# A minibinder on the helical face of a CinA domain

The surface covered by this binder is a mostly helical face of a bacterial CinA C-terminal domain-containing protein. Leucine and methionine side chains form a hydrophobic patch there, bordered by charged and polar residues, with a strand and loop along one edge.

Target sequence: MAVKQDMETIEVIIGRLLRKRGWRLSIAESCTGGLIGHRITNVPGSSDYFDGGVITYSNDAKRELLKVPEETIATFGSVSHQTAVAMADGIRKLRGVEIGIGVTGIAGPAGGTAAKPVGLVYVALSSPVRVECKEFRFNGDREMIKLQASEAALNMLRRLLEEPVVV

Starting binder, 68 residues: DDDDDGGDDGTMSQKELNKLLQALRKKAKEMSIEEIEALIEEFKQKGVPQIFIILLEIMLDKKRRAAQ

Predicted starting complex, target first:
């Protein structure tokens, strides 16, 4: 394996950083199907900082479980910057945690269009510092898109947690 | 550039990650169930990032189903 990393995995690093801030995390997954939660919970003791989450695979689930506005989905689609942000905000508020992740996208093989192709994924973070969202265009089949999306979400979270607190 | 700003803070770029995942999957397709099991254990012992272990577990499941 050509990957050069320290002995701590990203999931362990995130846990240490969340403990340092005293923050709890909850997640709202769609296309990743629970993979982000799976990776986080593979760390023993993650219940100290990981609250849990939901898999809102349908539009009804996004609306009912996360309070994603129907107008947001109708106007921008379930795979959009706006929907990802609403999912992250929704899970954060629903669970009363400091940071929420929202992930929505098109893992394929079906479901893409010219405007929103297979591999399009939005990842949003909602936190006391800011709300942010990034658009990704991943290559590969369904499994590879899901894996890459989970990694992107964890990388975004780690980067936010590594920033100095400016008060 | 297909390397976004996310790769510059000490993380693997999106392109590099995709390349490594594809290479590992291609190799795993040629491996036996027993070889993949051994590789998973080796990766866990060496502290290899979970994403590569998860990929191998997916490939292992596919091979086990194909052997049924």
């Amino acid at each position: 394996m050509a990957v050069k990393q320290d002995m701590e995995t990203i999931e362990v690093i995130i846990g240490r950083l969340l403990r340092k801030r005293g923050w709890r995390l909850s997640i709202a997954e769609s296309c990743t199907g629970g993979l982000i939660g799976h990776r986080i919970t593979n760390v023993p003791g993650s219940s100290d900082y990981f609250d849990g989450g939901v898999i809102t695979y349908s539009n009804d689930a996004k609306r009912e479980l996360l309070k994603v506005p129907e107008e947001t989905i109708a106007t921008f689609g379930s795979v959009s910057h706006q929907t990802a942000v609403a999912m992250a905000d929704g899970i954060r508020k629903l669970r009363g945690v400091e940071i929420g992740i929202g992930v929505t996208g098109i893992a394929g093989p079906a479901g893409g269009t010219a405007a929103k192709p297979v591999g399009l994924v939005y990842v949003a973070l909602s936190s006391p510092v800011r709300v942010e969202c990034k658009e990704f265009r991943f290559n590969g089949d369904r499994e590879m898109i899901k894996l890459q999306a989970s990694e992107a979400a964890l990388n975004m979270l780690r980067r936010l947690l590594e920033e100095p607190v400016v008060v | 550039d297909d390397d976004d700003d996310g790769g510059d803070d000490g993380t693997m770029s999106q392109k590099e990650l995709n390349k490594l995942l594809q290479a590992l999957r291609k190799k795993a397709k040629e491996m036996s169930i027993e070889e993949i099991e051994a590789l998973i254990e080796e990766f866990k012992q060496k502290g290899v990032p979970q994403i590569f272990i998860i990929l191998l577990e997916i490939m292992l499941d596919k091979k086990r189903r194909a052997a049924q």

All structures and binding outcomes here were computed, not measured.

In the starting model, binder L21 on helix 1 and I51, I54 and L55 on helix 3 covered the patch formed by target L35, M144 and L147. Around it, binder D9, R25 and K62 made salt bridges with target R159, D141 and E143, respectively. Each variant was built on the best design so far, called the template.

## 1. I54P

I54P on the binder sent predicted binding far below that of the template. Binder I54 had rested against target L35, R39 and L147, whereas the proline variant could not be placed reliably. Proline lacks a backbone amide hydrogen, so it probably distorted helix 3 as well as removing hydrophobic contact.

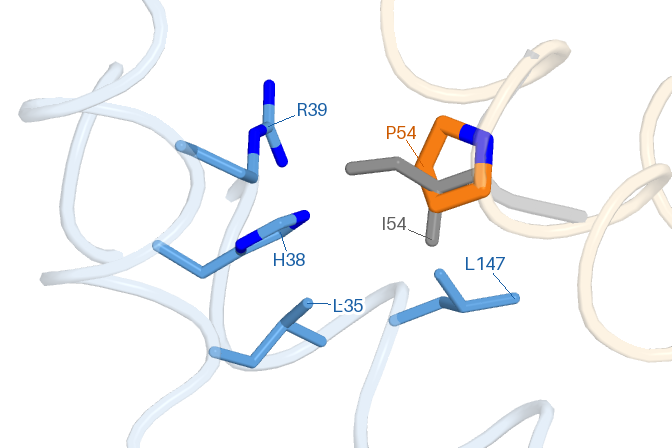
I54P laid onto the earlier pose beside target L35, H38, R39 and L147, with the old side chain gray, the new one orange and target residues blue. These views use one predicted model apiece and draw its polar contacts as dashes; some don't hold up in repeat predictions, and the text doesn't count them.

## 2. D9F/L20Y

The modelled interaction of the D9F/L20Y variant kept roughly the template's strength, and the template stayed. Binder loop position 9 traded its salt bridge to target R159 for packing against F136, E151, A152 and N155, while position 20 made no steady contact either way. Binder R25 gained a salt bridge to target E143, but binder Q50 lost its hydrogen bonds, so gains and losses may have cancelled.

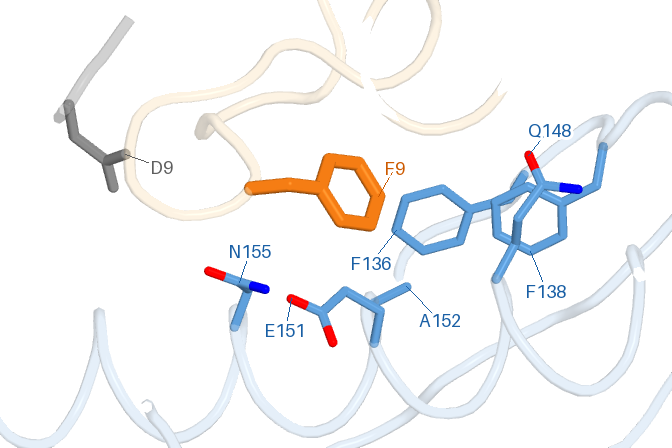
D9F beside target F136, E151, A152 and N155, with the old binder laid onto the new pose.

## 3. G6D

With G6D introduced, the computed verdict was essentially no change, and the mutation was dropped. Binder G6, in the N-terminal loop, had only grazed target R159, and the aspartate found no lasting partner.

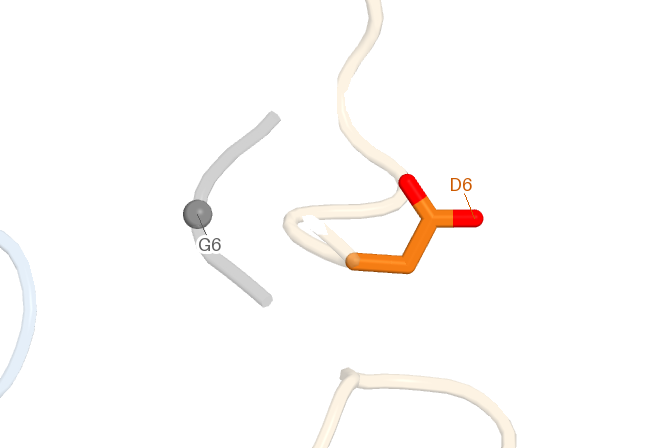
G6D, with the old binder laid onto the new pose and no target residue near enough to draw.

## 4. L20Y/I51V

The L20Y/I51V variant was predicted to bind better and became the template. On binder helix 1, Y20 reached target V3, where leucine had made no steady contact. On helix 3, the smaller V51 held on to target L147 but let go of E151.

Binder L21 also gained target L147, and binder N18 formed hydrogen bonds to target Q148 and the N139 backbone. Perhaps helix 1 settled more snugly, but neither mutation was tried alone, so the credit belongs to the pair.

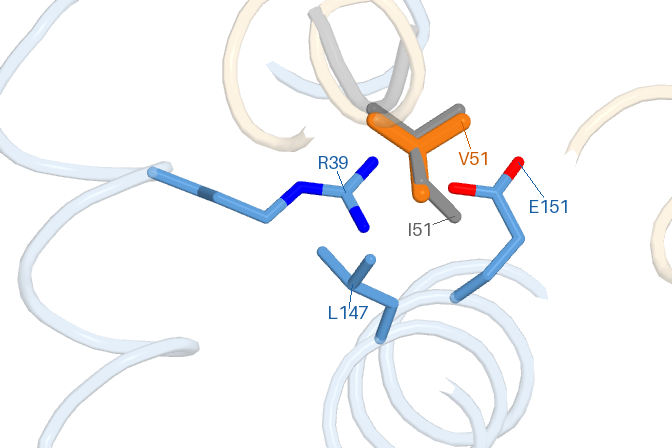
I51V with target R39, L147 and E151.

## 5. K46Q

K46Q left the binder's expected grip about as tight as before and was not kept. Binder K46, on helix 2, had no steady target contact, and the glutamine merely brushed target M7, although the binder shifted.

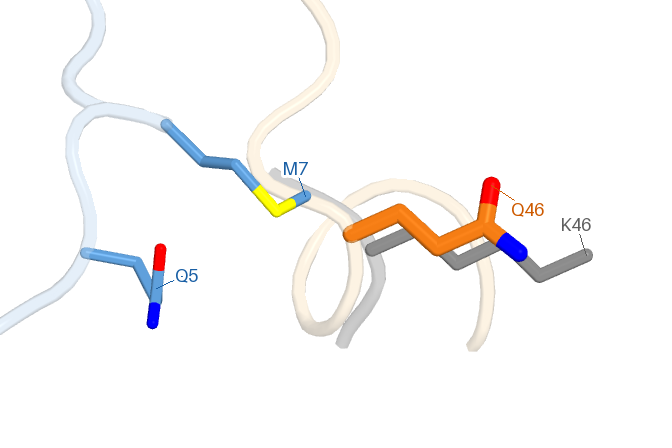
K46Q with target Q5 and M7.

## 6. D1Y/F52L

The predicted affinity of D1Y/F52L trailed the template's by a wide margin. Binder position 1 had no steady contact before or after, and position 52 on helix 3 went from none to skimming target V3. The binder moved, and its Q14 and N18 lost hydrogen bonds to the target backbone at R137 and N139, with Q14 turning to target Q148 and A152. The mutated residues' own contacts do not explain the loss.

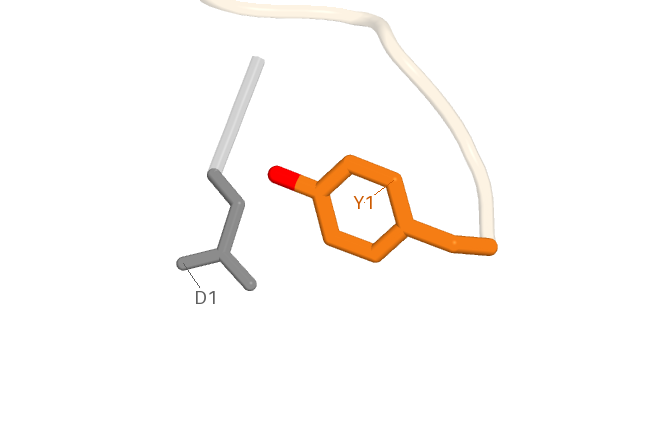
D1Y, with the old binder laid onto the new pose and no target residue within drawing range.

## 7. L17M/L24F

L17M/L24F on binder helix 1 brought computed binding sharply down. L17 had lain against target Q148 and E151, but methionine kept only E151, and position 24 held no steady contact in either form. Again the binder shifted and lost its hydrogen bonds to the target R137 and N139 backbone, despite forming others. Either the flexible methionine or the bulkier phenylalanine could have unsettled the helix.

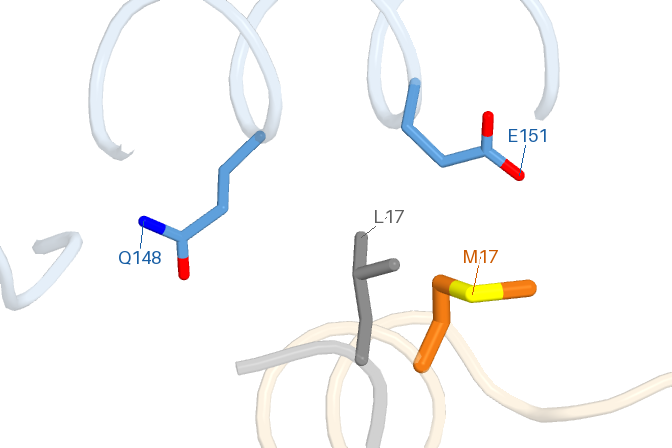
L17M with target Q148 and E151.

## 8. N18L

The modelled interaction of the N18L variant gained strength over the template. Binder N18, on helix 1, had hydrogen-bonded to target Q148 and the N139 backbone. Leucine gave up those bonds, lay against both residues and also reached target M144.

Surface hydrogen bonds compete with water, so extending the hydrophobic cover over that methionine was plausibly worth more. N18L joined L20Y/I51V in the template.

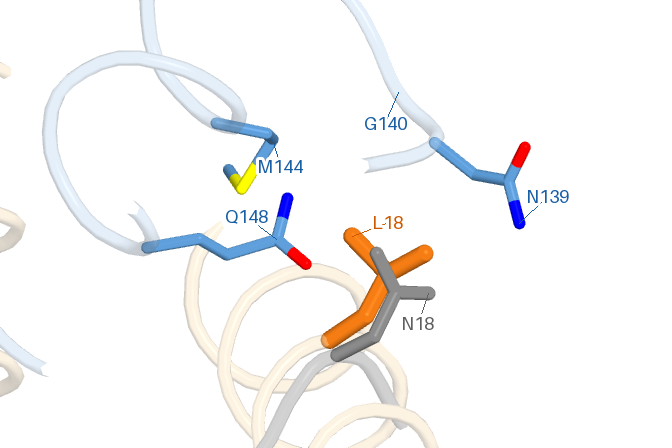
N18L with target N139, G140, M144 and Q148.

## 9. D9F

When D9F was introduced alone, the prediction was little changed, and the template kept its aspartate. Binder D9 had formed salt bridges with target R158 and R159, while the ring lay against target F136, F138, E151 and A152. The loop seems to have alternative resting places of similar value, one charged and one partly aromatic.

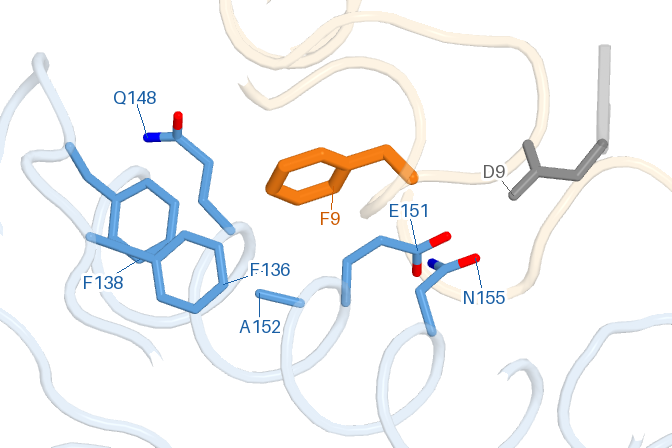
D9F near target F136, F138, E151 and A152, with the old binder laid onto the new pose.

## 10. D3N/D8E

The D3N/D8E variant was predicted to bind about as well as the template and was set aside. One mutation removed a charge from the binder's N-terminal loop and the other lengthened an acidic side chain. Neither position engaged the target steadily, before or after.

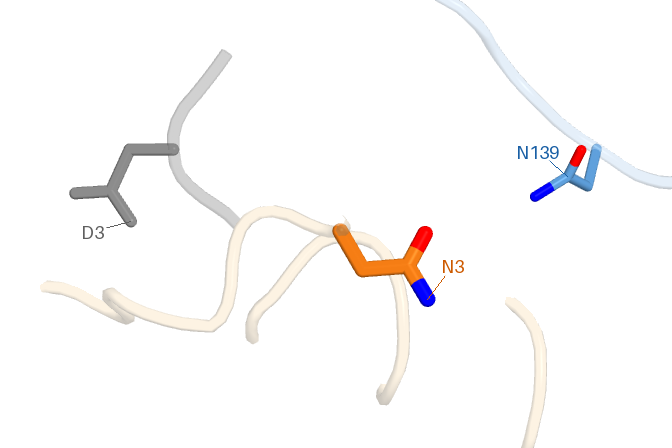
D3N near target N139, with the old binder laid onto the new pose.

## 11. D3N

D3N alone left the binder holding about as tightly in the model and was not carried forward. The asparagine just brushed target F136, where the aspartate had no stable partner, suggesting that this charge mattered little.

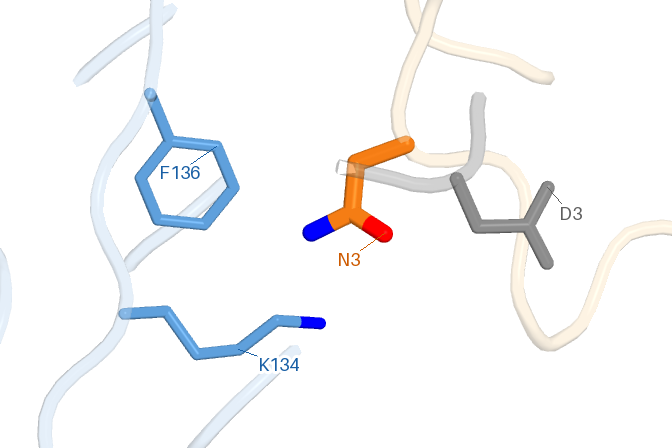
D3N with target K134 and F136.

## 12. R25Y

The computed affinity with R25Y fell far short of the template's. Binder R25, on helix 1, had lain across target M144 and paired with the acidic D141 and E143. Tyrosine still touched M144 and hydrogen-bonded to D141, but a neutral ring cannot form salt bridges.

The binder also shifted, pulling its L18 off target N139 and M144 and its L17 off target Q148. The arginine probably helped position the whole helix.

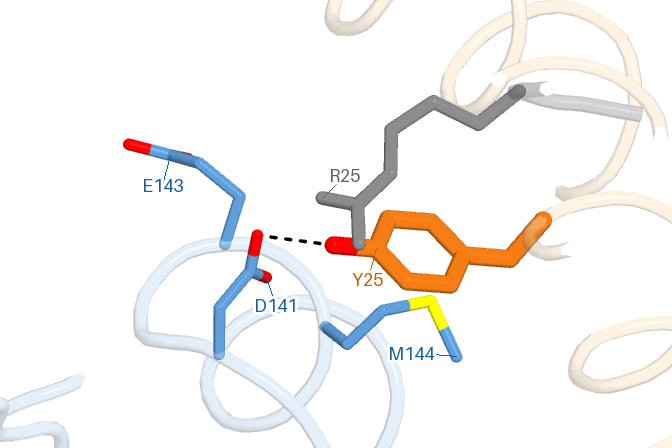
R25Y with target D141, E143 and M144.

## 13. D8E

D8E on the binder left predicted binding flat and the template unchanged. Neither acid made lasting contact with the target from this loop position, so the extra methylene apparently had nothing to offer.

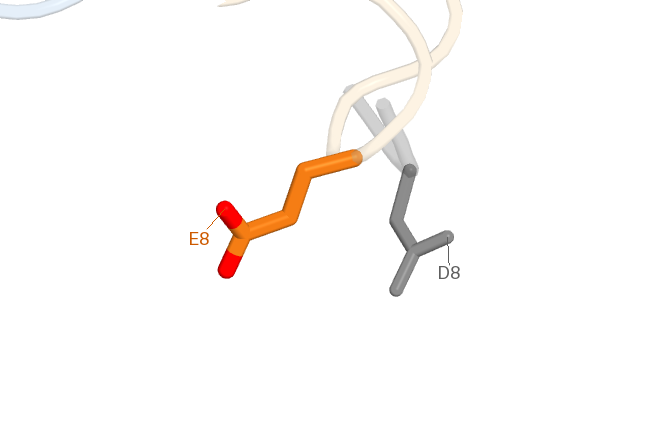
D8E, with no target residue close enough to show.

## 14. Q14N/L21S

The modelled interaction of the Q14N/L21S variant lost a great deal of strength. Binder position 14 stayed against target F138, while position 21 kept target M144 but lost L147. A small polar serine over the hydrophobic patch is the likelier cause, though this pair cannot separate the effects.

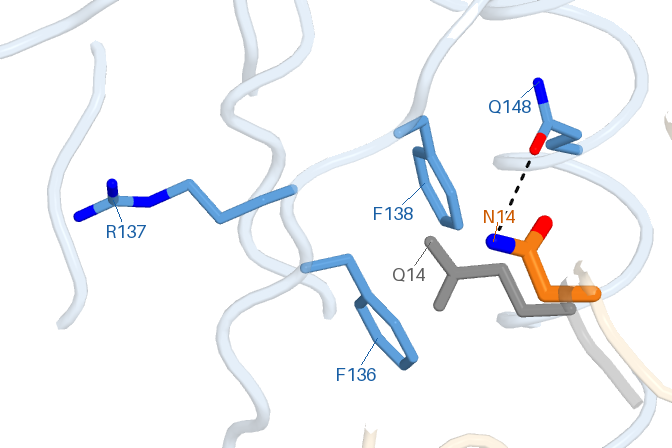
Q14N with target F136, R137, F138 and Q148.

## 15. L21W/V51L

With L21W/V51L introduced, the computed verdict was severe impairment. Binder L21 and V51 had both met target L147, with L21 also covering M144, and the variant had no trustworthy placement. Enlarging both side chains may have overcrowded that spot, but neither can be blamed individually.

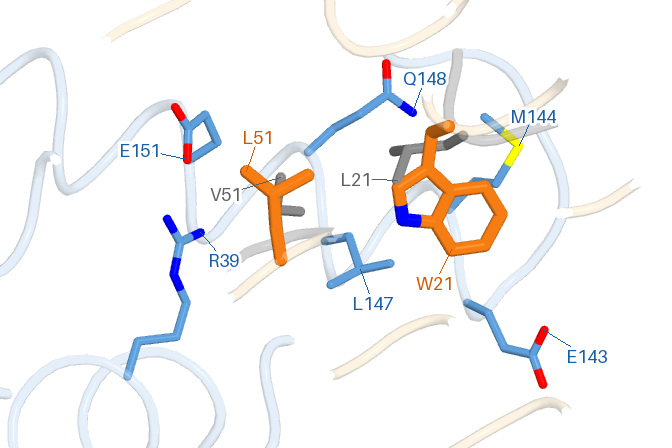
L21W/V51L with target R39, M144, L147 and E151 among the residues drawn.

## 16. L21N

The L21N variant was predicted to bind far worse. Where binder L21 had covered target M144 and L147, no dependable arrangement of the complex emerged. Asparagine is close to leucine in size but polar, which suggests that this position needs hydrophobic character.

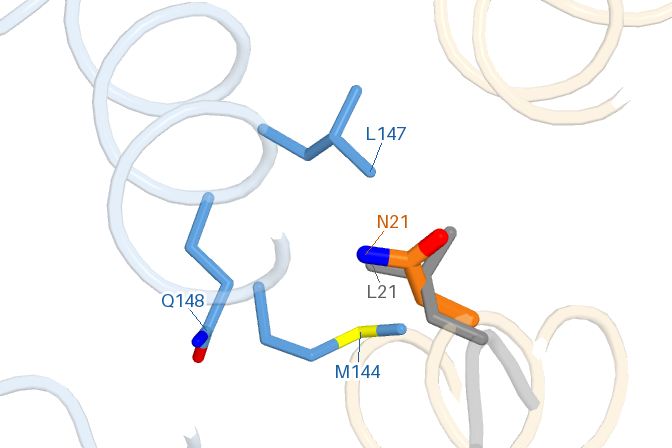
L21N laid onto the earlier pose beside target M144, L147 and Q148.

## 17. L55M

L55M left expected binding about as tight as the template's and was not adopted. From binder helix 3, methionine covered target M144 and L147 just as leucine had, consistent with one medium-sized hydrophobic side chain standing in for another.

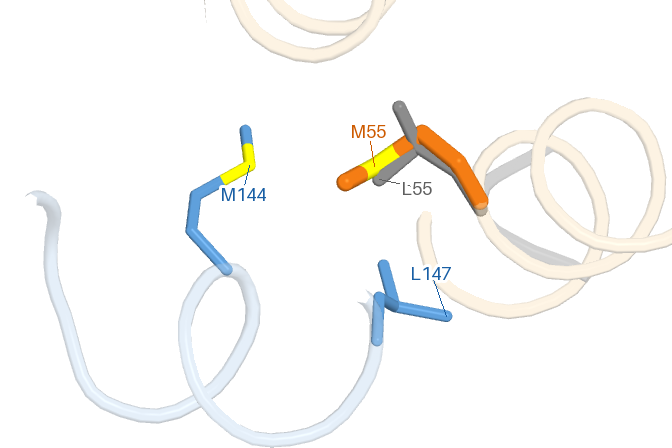
L55M with target M144 and L147.

## What this target wants from a binder

The best design was variant 8, carrying N18L/L20Y/I51V. It was predicted to bind far better than the starting design, with a confidently modelled interface.

Final sequence: DDDDDGGDDGTMSQKELLKYLQALRKKAKEMSIEEIEALIEEFKQKGVPQVFIILLEIMLDKKRRAAQ

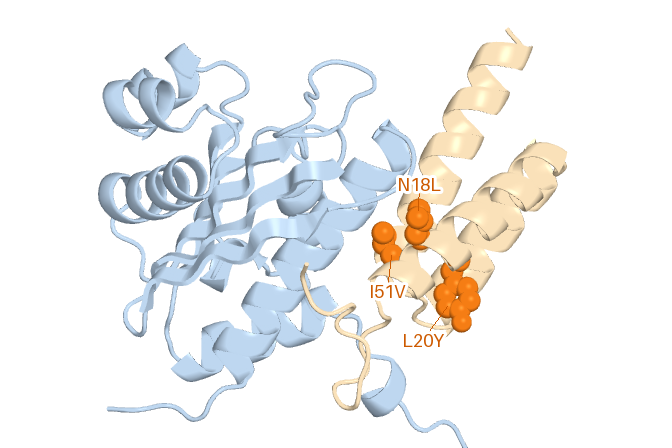
The final complex, with the target pale blue, the binder pale orange and the N18L/L20Y/I51V side chains as orange spheres.

The predictions favor medium-sized hydrophobic side chains over target L35, M144 and L147. On the binder, that means leucine at 18 and 21, isoleucine at 54, and leucine or methionine at 55. Valine at 51 was favored together with tyrosine at 20, although the tyrosine was not among the final interface contacts.

At the rim, they favor binder R25 facing target D141 and E143. The best model also kept binder K62 paired with target E143, binder Q50 hydrogen-bonded to target N42 and the R39 backbone, and binder Q14 and L17 against target F138 and Q148, respectively, though none was tested alone. Binder position 9 accepted aspartate or phenylalanine, and the changes at 3, 6 and 8 made little difference.

The predictions argue against proline at binder position 54, a polar residue at 21 and tyrosine at 25, and against enlarging 21 and 51 together. They also disfavor D1Y/F52L and L17M/L24F, a reminder that mutations with little direct effect on contacts can still move the whole binder.